The surface covered by the binder, a nanobody, comprised several strands of a DUF1905 domain-containing protein and their neighbouring loops, where aromatic side chains lay among polar and charged ones. All structures were modelled, and every effect on binding is a prediction drawn from them rather than a measurement.

Target sequence: MSEIVRFAAPLLHWELGDFAGLGYVSITGEAEEAIRGHELMRRLELGKRRGFGSVKVNVSLGDSRWSTSVFPQKEGGWFLPVKKAIQRAEGLEEGDLLEIELELL

Starting nanobody: QLQLVESGGGLVQAGGSMRLSCAASGSIINDVMGWHRQAPGKQRELVAAIVYGFTRYDDSVKGRFTISRDNTKNTVYLQMNSLKVEDTAVYYCARESVEYPYEYYWGQGTQVTVSS

Modelled complex:
């Protein structure tokens, strides 16, 4: 059974380096805990960790739908990439509050 | 066909250092890159990963290993310091596409042997 997680988070951009202007959101709170529980259950079911400890997701944001992964962060929480093409399609700018739905796979 | 080529493995004394390299056949800027290892009789386990500017390390190597990348050379590095006998394993470079998360790519592996 697929698990659905809904949350809102601001669009953040890398400020410096090779990644300047790349977009992401940080996922915390109840959404973070739901994703962590899902990852744990998948790991227990498979008997091993998938890849880099990521959780594969189908993302819905505005009119855009795409597949990607959320990645664990050092201090807790999850990192969701939001590519420039999505940002342009949805008219997003840094700081915009994004309403996101993830289908955890 | 995507390719990952590891290099830099070998024999090293405990307490020593070694640097592994992984050259990718294409751009890695939008990918998760990292290293796993598999010791004899054990399952393959994550060692370190880098995606954009974020890094992650297994607790057993934190503070001793450093992952880095050079996007102009499509290469990922693992600097391993203060090596221990328990770090002995085949180390595999891995690539997970951010855009196509079911696409995993593995290198052939390189042996790291730490002697006491």
């Amino acid at each position: 059974m697929s698990e659905i997680v809904r949350f809102a988070a601001p669009l953040l951009h890398w400020e410096l380096g090779d990644f300047a202007g790349l977009g992401y959101v940080s996922i915390t709170g109840e959404a973070e805990e739901a994703i962590r529980g899902h990852e744990l259950m998948r790991r227990l079911e498979l008997g091993k960790r998938r890849g880099f400890g990521s959780v594969k997701v189908n993302v819905s944001l505005g009119d855009s739908r795409w597949s990607t992964s959320v990645f664990p962060q050092k201090e807790g929480g999850w990192f969701l990439p939001v590519k420039k093409a999505i940002q342009r399609a949805e008219g997003l700018e840094e700081g915009d509050l994004l309403e996101i739905e993830l289908e955890l796979l | 066909q995507l390719q990952l080529v590891e290099s830099g493995g070998g024999l090293v004394q405990a307490g020593g250092s070694m640097r592994l390299s992984c050259a990718a056949s294409g751009s890695i800027i939008n990918d998760v890159m990292g290293w796993h290892r598999q010791a004899p009789g054990k399952q393959r386990e994550l060692v370190a990963a880098i995606v954009y500017g974020f890094t992650r390390y297994d607790d057993s190597v934190k503070g001793r290993f450093t992952i880095s990348r050079d996007n102009t050379k499509n290469t990922v590095y693992l600097q391993m310091n203060s090596l221990k006998v328990e770090d002995t394993a085949v180390y595999y470079c891995a690539r997970e596409s951010v855009e196509y998360p079911y696409e995993y790519y593995w290198g052939q592996g390189t042996q790291v042997t730490v002697s006491s």

Residues were numbered sequentially along each chain, without an antibody numbering scheme. Substitutions were made in the binder, always on the best design so far, termed the baseline. The first baseline was the starting nanobody, which could not be placed reliably on the target.

The main finding for F54V in CDR2 with Y102P in CDR3 was that the pair weakened the predicted interaction. Two aromatic rings were removed, but neither mutant nor baseline had a dependable binding mode, so contacts could not explain the decline.

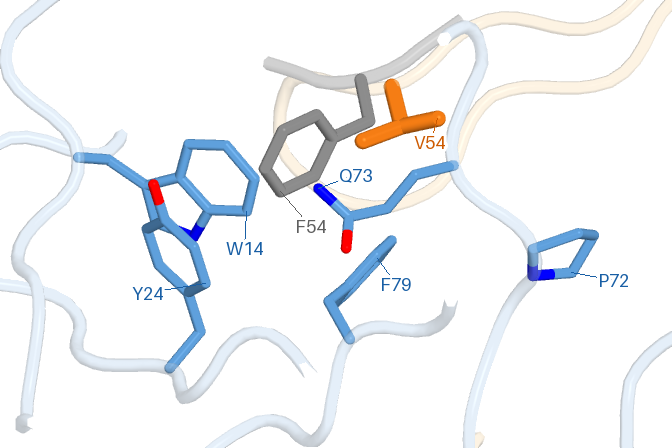
F54V is shown with target W14, Y24, Q73 and F79, with the old side chain gray, the new one orange and target residues blue. Each close-up shows one of several predicted models, with close polar atoms joined by dashes; the text counts only contacts that most of the models share.

When the binder took on P101L in CDR3, its predicted engagement was about the same. The leucine rested against target K56 in a complex that could now be interpreted, but the baseline was retained.

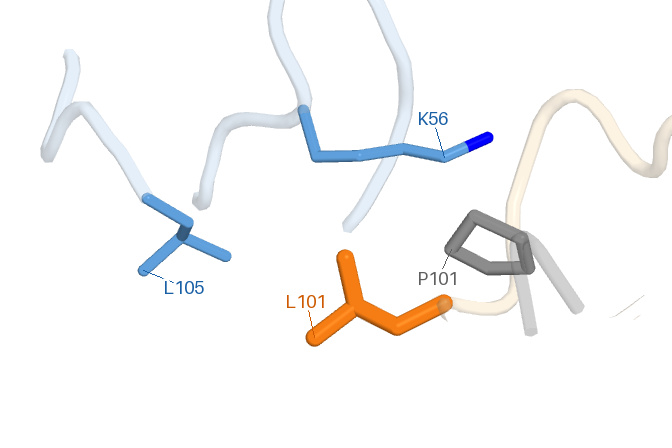
P101L is shown with target K56 and L105, the old binder overlaid on the new pose.

The mutant combining Y52Q in CDR2 and E96V in CDR3 looked like a step backward in the predictions. It gave up an aromatic ring and a negative charge, but its placement was too uncertain to suggest a structural cause.

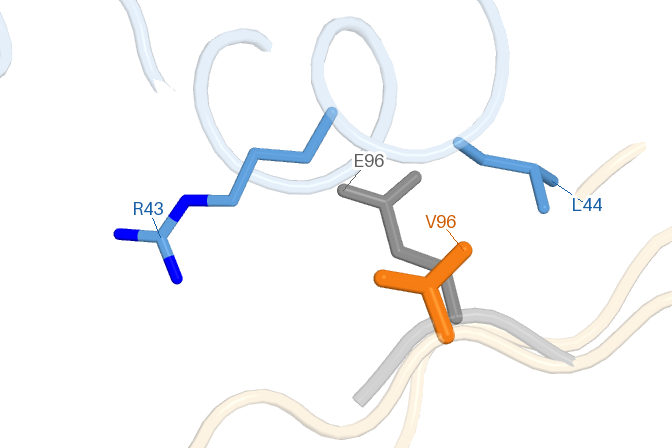
E96V is shown with target R43 and L44, the old binder overlaid on the new pose.

Once E96S and Y102V were introduced into CDR3, the computed interaction weakened. Both side chains became smaller, and again there were no trustworthy contacts to compare.

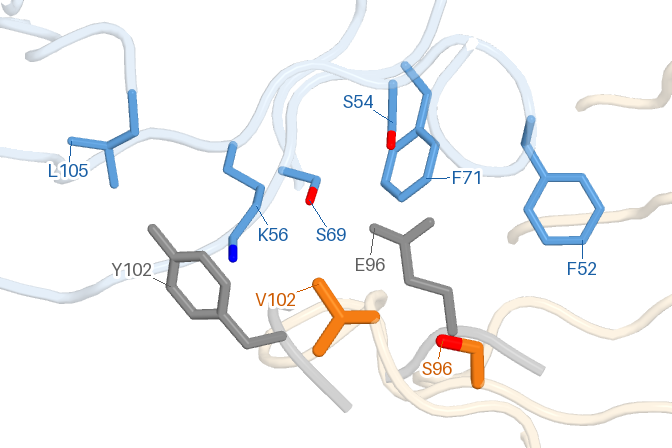
E96S and Y102V are shown with target F52, S54, K56, F71 and L105.

The CDR3 mutant carrying P101L and Y104E was predicted to gain affinity and became the baseline. Binder L101 lay against target K56 and L105, while binder E104 formed a salt bridge with target R50. Because P101L alone had been neutral, Y104E appeared to make the difference in this background, perhaps because the charge pair helped settle a poorly defined complex.

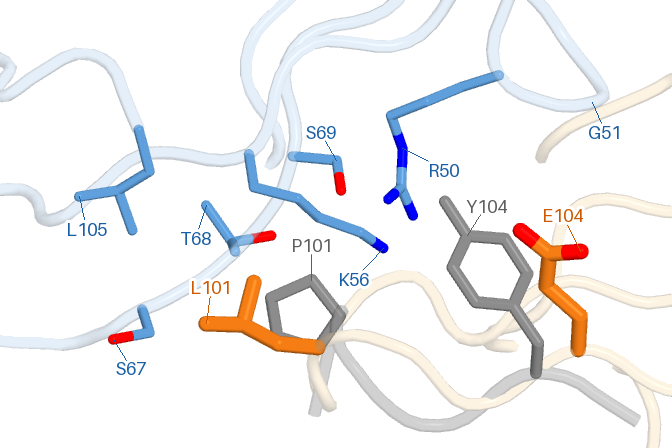
P101L and Y104E are shown with target R50, G51, K56 and L105.

Versus the new baseline, E96F in CDR3 was predicted to bind far worse. The glutamate had contacted target F52, hydrogen-bonded to target S54 and formed a salt bridge with target K56. Phenylalanine can make neither polar interaction, which may explain why the mutant lacked a well-defined binding mode.

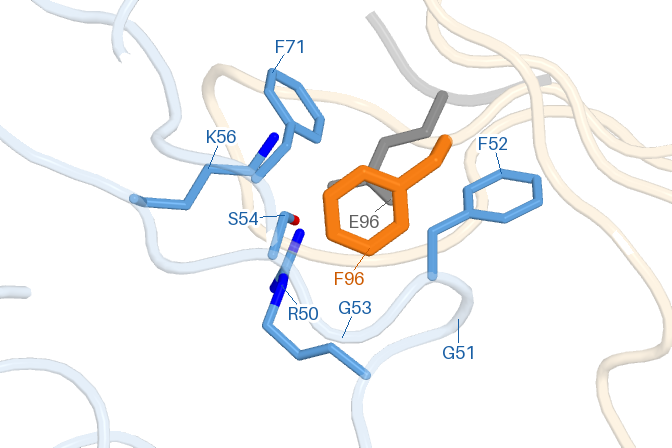
E96F is overlaid on the earlier pose, with target F52, S54 and K56.

The point to note about G53A in CDR2 was that it left the predicted interaction essentially unchanged. The glycine had only grazed target W14 and F19, whereas alanine packed against W14, and the backbone of binder V98 gained a hydrogen bond to target S69. A methyl group apparently fitted without benefit, and glycine was kept.

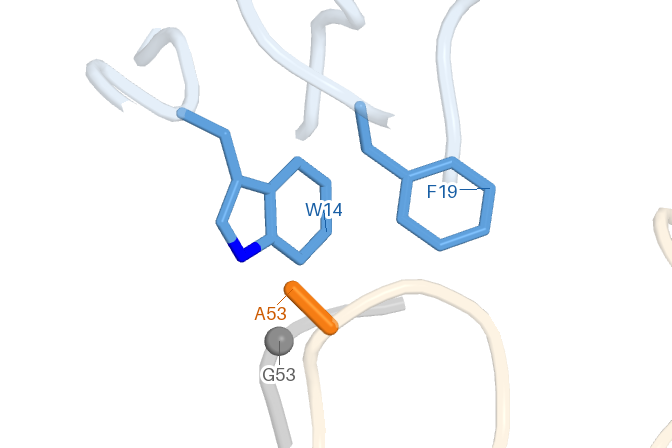
G53A is shown with target W14 and F19.

With F54R in CDR2, the binder's predicted engagement was enhanced, and the substitution was carried forward. Arginine preserved the phenylalanine's packing against target W14, Y24 and F79 and added a hydrogen bond to target Q73. Its long chain and flat, polar tip plausibly suited an aromatic patch with a polar rim. Elsewhere, binder H36 met target G51, binder V98 hydrogen-bonded to target S69, and binder Y100 replaced L101 against target K56.

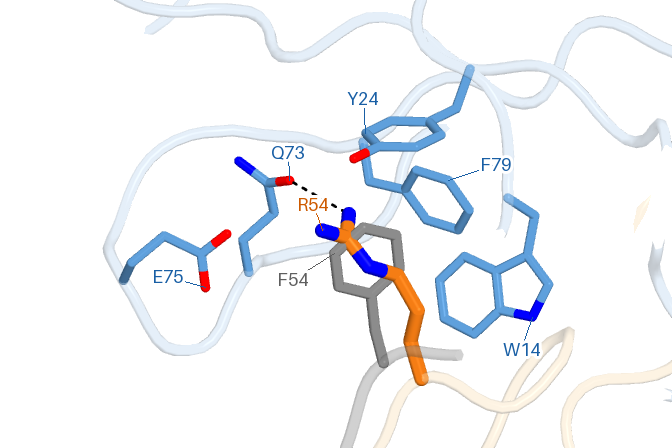
F54R is shown with target W14, Y24, Q73 and F79.

The G53W mutant in CDR2 looked like a large step backward in the models. Glycine had sat just within reach of target W14 and F19, and with tryptophan the binder could no longer be positioned reliably. The space that accepted alanine was probably too small for an indole ring.

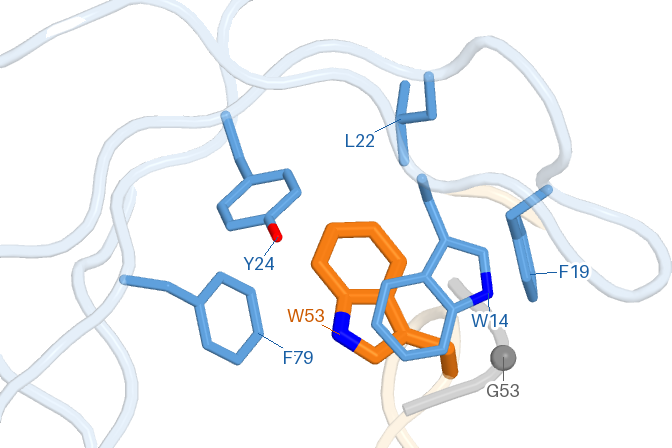
G53W is shown with target W14, F19 and L22.

Once E99R was introduced into CDR3, the modelled interaction weakened sharply. The glutamate had formed a salt bridge with target K83, whereas the mutant had no dependable placement. Reversing the charge presumably turned an attraction into a repulsion.

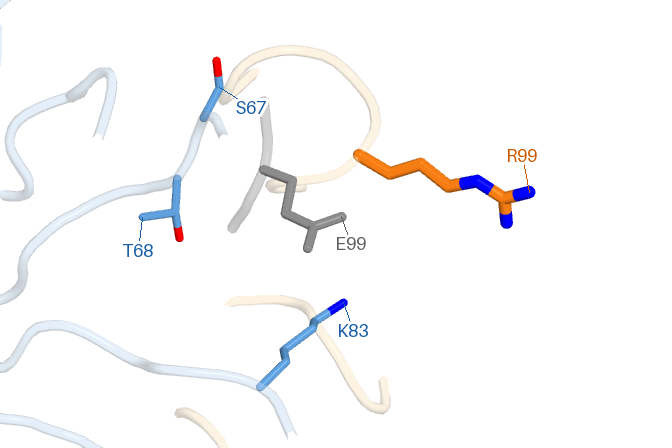
E99R is overlaid on the earlier pose, with target S67, T68 and K83.

The CDR2 mutant carrying Y52H and G53H was predicted to lose affinity. Binder Y52 had packed against target F19, L22 and P81, and histidine exchanged the P81 contact for one with target W14. Binder H53 pressed more closely on target W14 and F19 than glycine had. Although binder E96 gained contacts, hydrogen bonds to target D18 and the backbone of target S69 were lost, suggesting that the pair shifted the binder unfavourably.

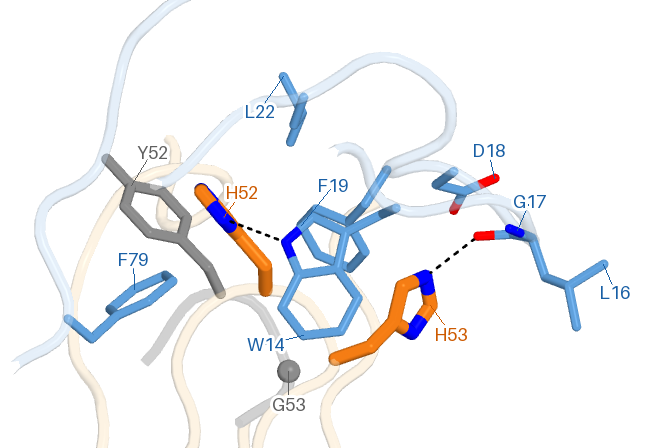
Y52H and G53H are shown with target W14, D18, F19 and L22.

Relative to the baseline, R54F in CDR2 with Y100E in CDR3 was predicted to bind worse. Phenylalanine kept the aromatic packing but lost the hydrogen bond to target Q73. Binder Y100 had contacted target K56, N58, S67, T68 and L105, whereas glutamate made only a backbone hydrogen bond to K56. Undoing the favourable F54R could have sufficed for the decline, so the role of Y100E remained unresolved.

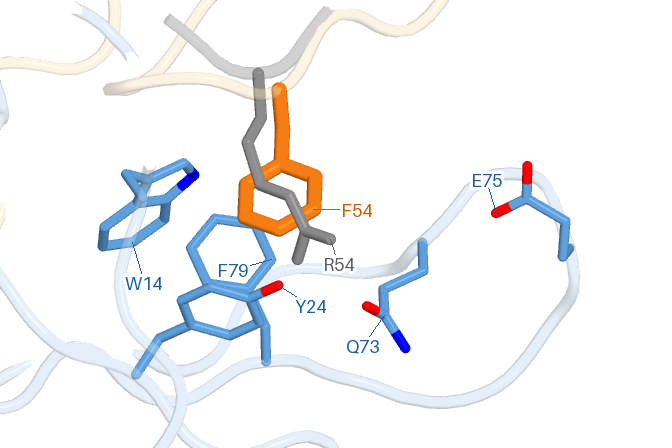
R54F is shown with target W14, Y24, Q73 and F79.

The central result for Y52I in CDR2 was that it weakened the computed interaction. Isoleucine retained target F19 and L22 and reached target W14 and F79, but lost target P81. Binder I29 and R54 also parted from target F19 and F79, respectively, and the backbone pairing of binder V98 with target S69 disappeared. Despite new contacts at binder E96, the branched side chain seemed to seat the binder less well than tyrosine.

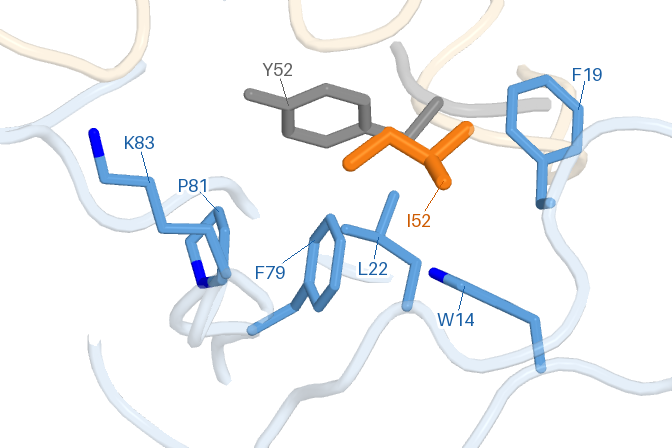
Y52I is shown with target W14, F19, L22, F79 and P81.

When the binder took on A94Y and E99S in CDR3, its predicted engagement was severely impaired. Binder A94 had lain against target F52 and binder E99 had paired with target K83, but no reliable complex emerged for the mutant. Crowding at the first site, loss of charge at the second, or both could have been responsible.

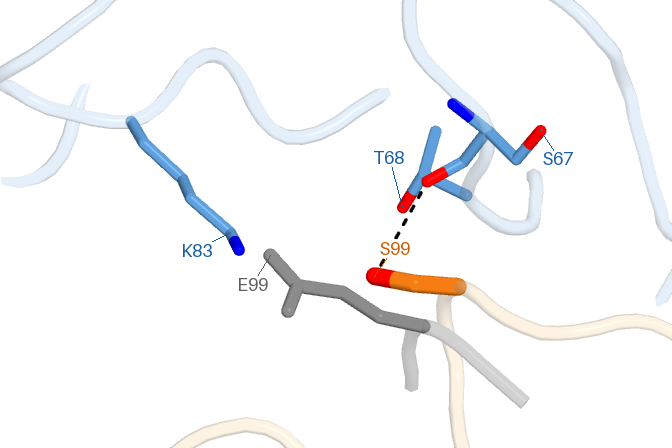
E99S is shown with target S67, T68 and K83.

The mutant combining I29W in CDR1 and E104N in CDR3 looked like a major setback in the predictions. Binder I29 had packed against target F19, while binder E104 by now only skimmed target R50 and G51. The bulk of tryptophan was a plausible cause, but the mutant's placement was uncertain and neither substitution was tested alone.

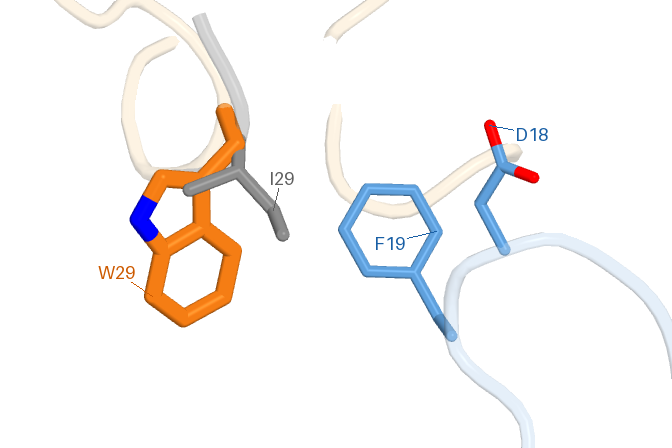
I29W is shown with target D18 and F19.

Once V32E in CDR1 and Y100R in CDR3 were introduced, the predicted interaction strengthened greatly, and both entered the baseline. Glutamate packed against target F52 and F71, as valine had. Arginine gave up the tyrosine's broad contacts and only brushed target K56, implying that those contacts were dispensable. Elsewhere, binder Y52, V98 and L101 gained packing against target F71, T68 and K56, respectively, while binder E96 lost its hydrogen bond to target S54. The contacts of the substituted residues did not explain the gain, which may have reflected better overall seating and could not be assigned to either one.

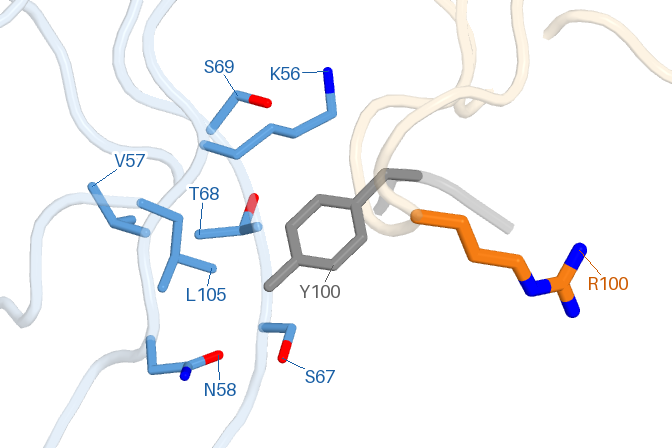
Y100R is shown with target K56, N58, S67, T68 and L105.

The mutant carrying the reversions E32V in CDR1 and R54F in CDR2 was predicted to lose affinity. Valine still met target F52 and F71. Phenylalanine kept target W14 and F79 but lost the arginine's packing against target Y24 and its hydrogen bonds to target Y24 and Q73. Binder Y52 also lost a backbone hydrogen bond to target W14 and its contact with target F71. This agreed with a preference for arginine at binder position 54, although E32V may have contributed.

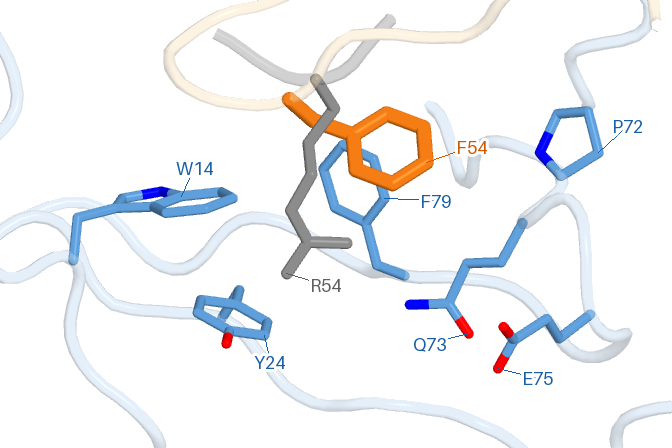
R54F is shown with target W14, Y24, P72, Q73 and F79.

Versus the baseline, E104Y in CDR3 was predicted to bind better, and it was adopted. The glutamate no longer formed its salt bridge with target R50 and made only marginal contact with target G51, whereas the restored tyrosine packed against target G51 and F52. A substitution that had helped earlier had apparently lost its value as the surrounding interface changed.

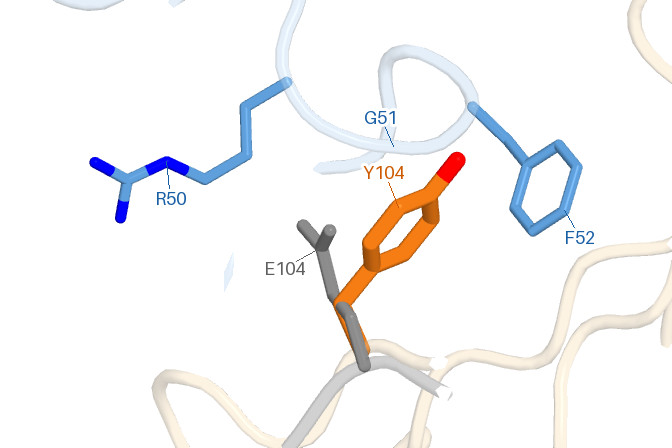
E104Y is shown with target R50, G51 and F52.

The finding for E96L with E99D in CDR3 was that the pair greatly weakened the predicted interaction. Binder E96 and E99 had formed salt bridges with target K56 and K83, respectively, and the mutant could not be placed with confidence. Leucine removed one charge and aspartate shortened the reach of the other, so either or both may have mattered.

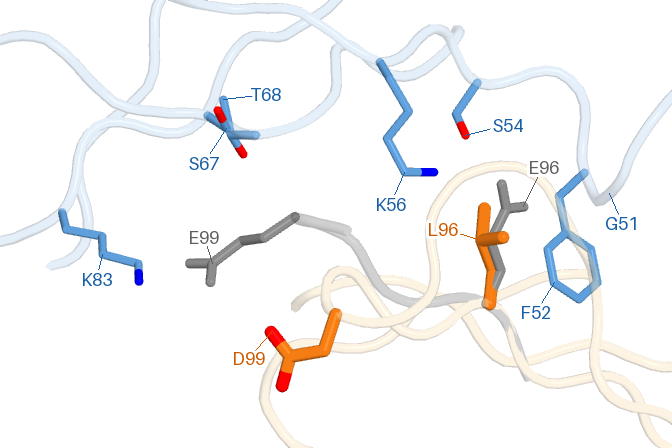
E96L and E99D are overlaid on the earlier pose, with target F52, K56 and K83.

The best design overall was the baseline established by E104Y, which differed from the start by V32E, F54R, Y100R and P101L. It had a confidently modelled interface and was predicted to bind far better than the starting nanobody.

Final sequence: QLQLVESGGGLVQAGGSMRLSCAASGSIINDEMGWHRQAPGKQRELVAAIVYGRTRYDDSVKGRFTISRDNTKNTVYLQMNSLKVEDTAVYYCARESVERLYEYYWGQGTQVTVSS

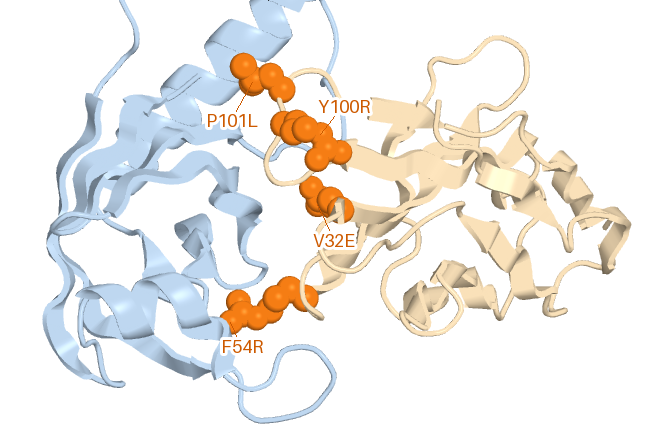
The final complex is shown with the target pale blue, the binder pale orange and the side chains that differ from the start as orange spheres.

Taken together, the predictions favoured a binder that covered the target's aromatic side chains and paired with its lysines. On the patch formed by target W14, F19, Y24 and F79, they favoured tyrosine at binder position 52, glycine or alanine at 53, and arginine at 54, which combined packing with hydrogen bonding. Binder I29 added contact with target F19. Target F52 was surrounded by binder E32, A49, A94, E96 and Y104 and by framework residues H36 and L46, with tyrosine preferred at position 104 once the salt bridge there had lapsed. In CDR3, the predictions favoured glutamates at 96 and 99, facing target K56 and K83, on either side of a backbone pairing between binder V98 and target S69. Binder E32 and R100 were supported as a pair, and binder L101, neutral when introduced alone, covered target K56 and L105.

The predictions disfavoured tryptophan at binder position 53, isoleucine at 52 and every mutant that replaced E96 or E99. Large aromatic residues at binder positions 29 and 94 were also suspect, although each was tested only alongside another substitution.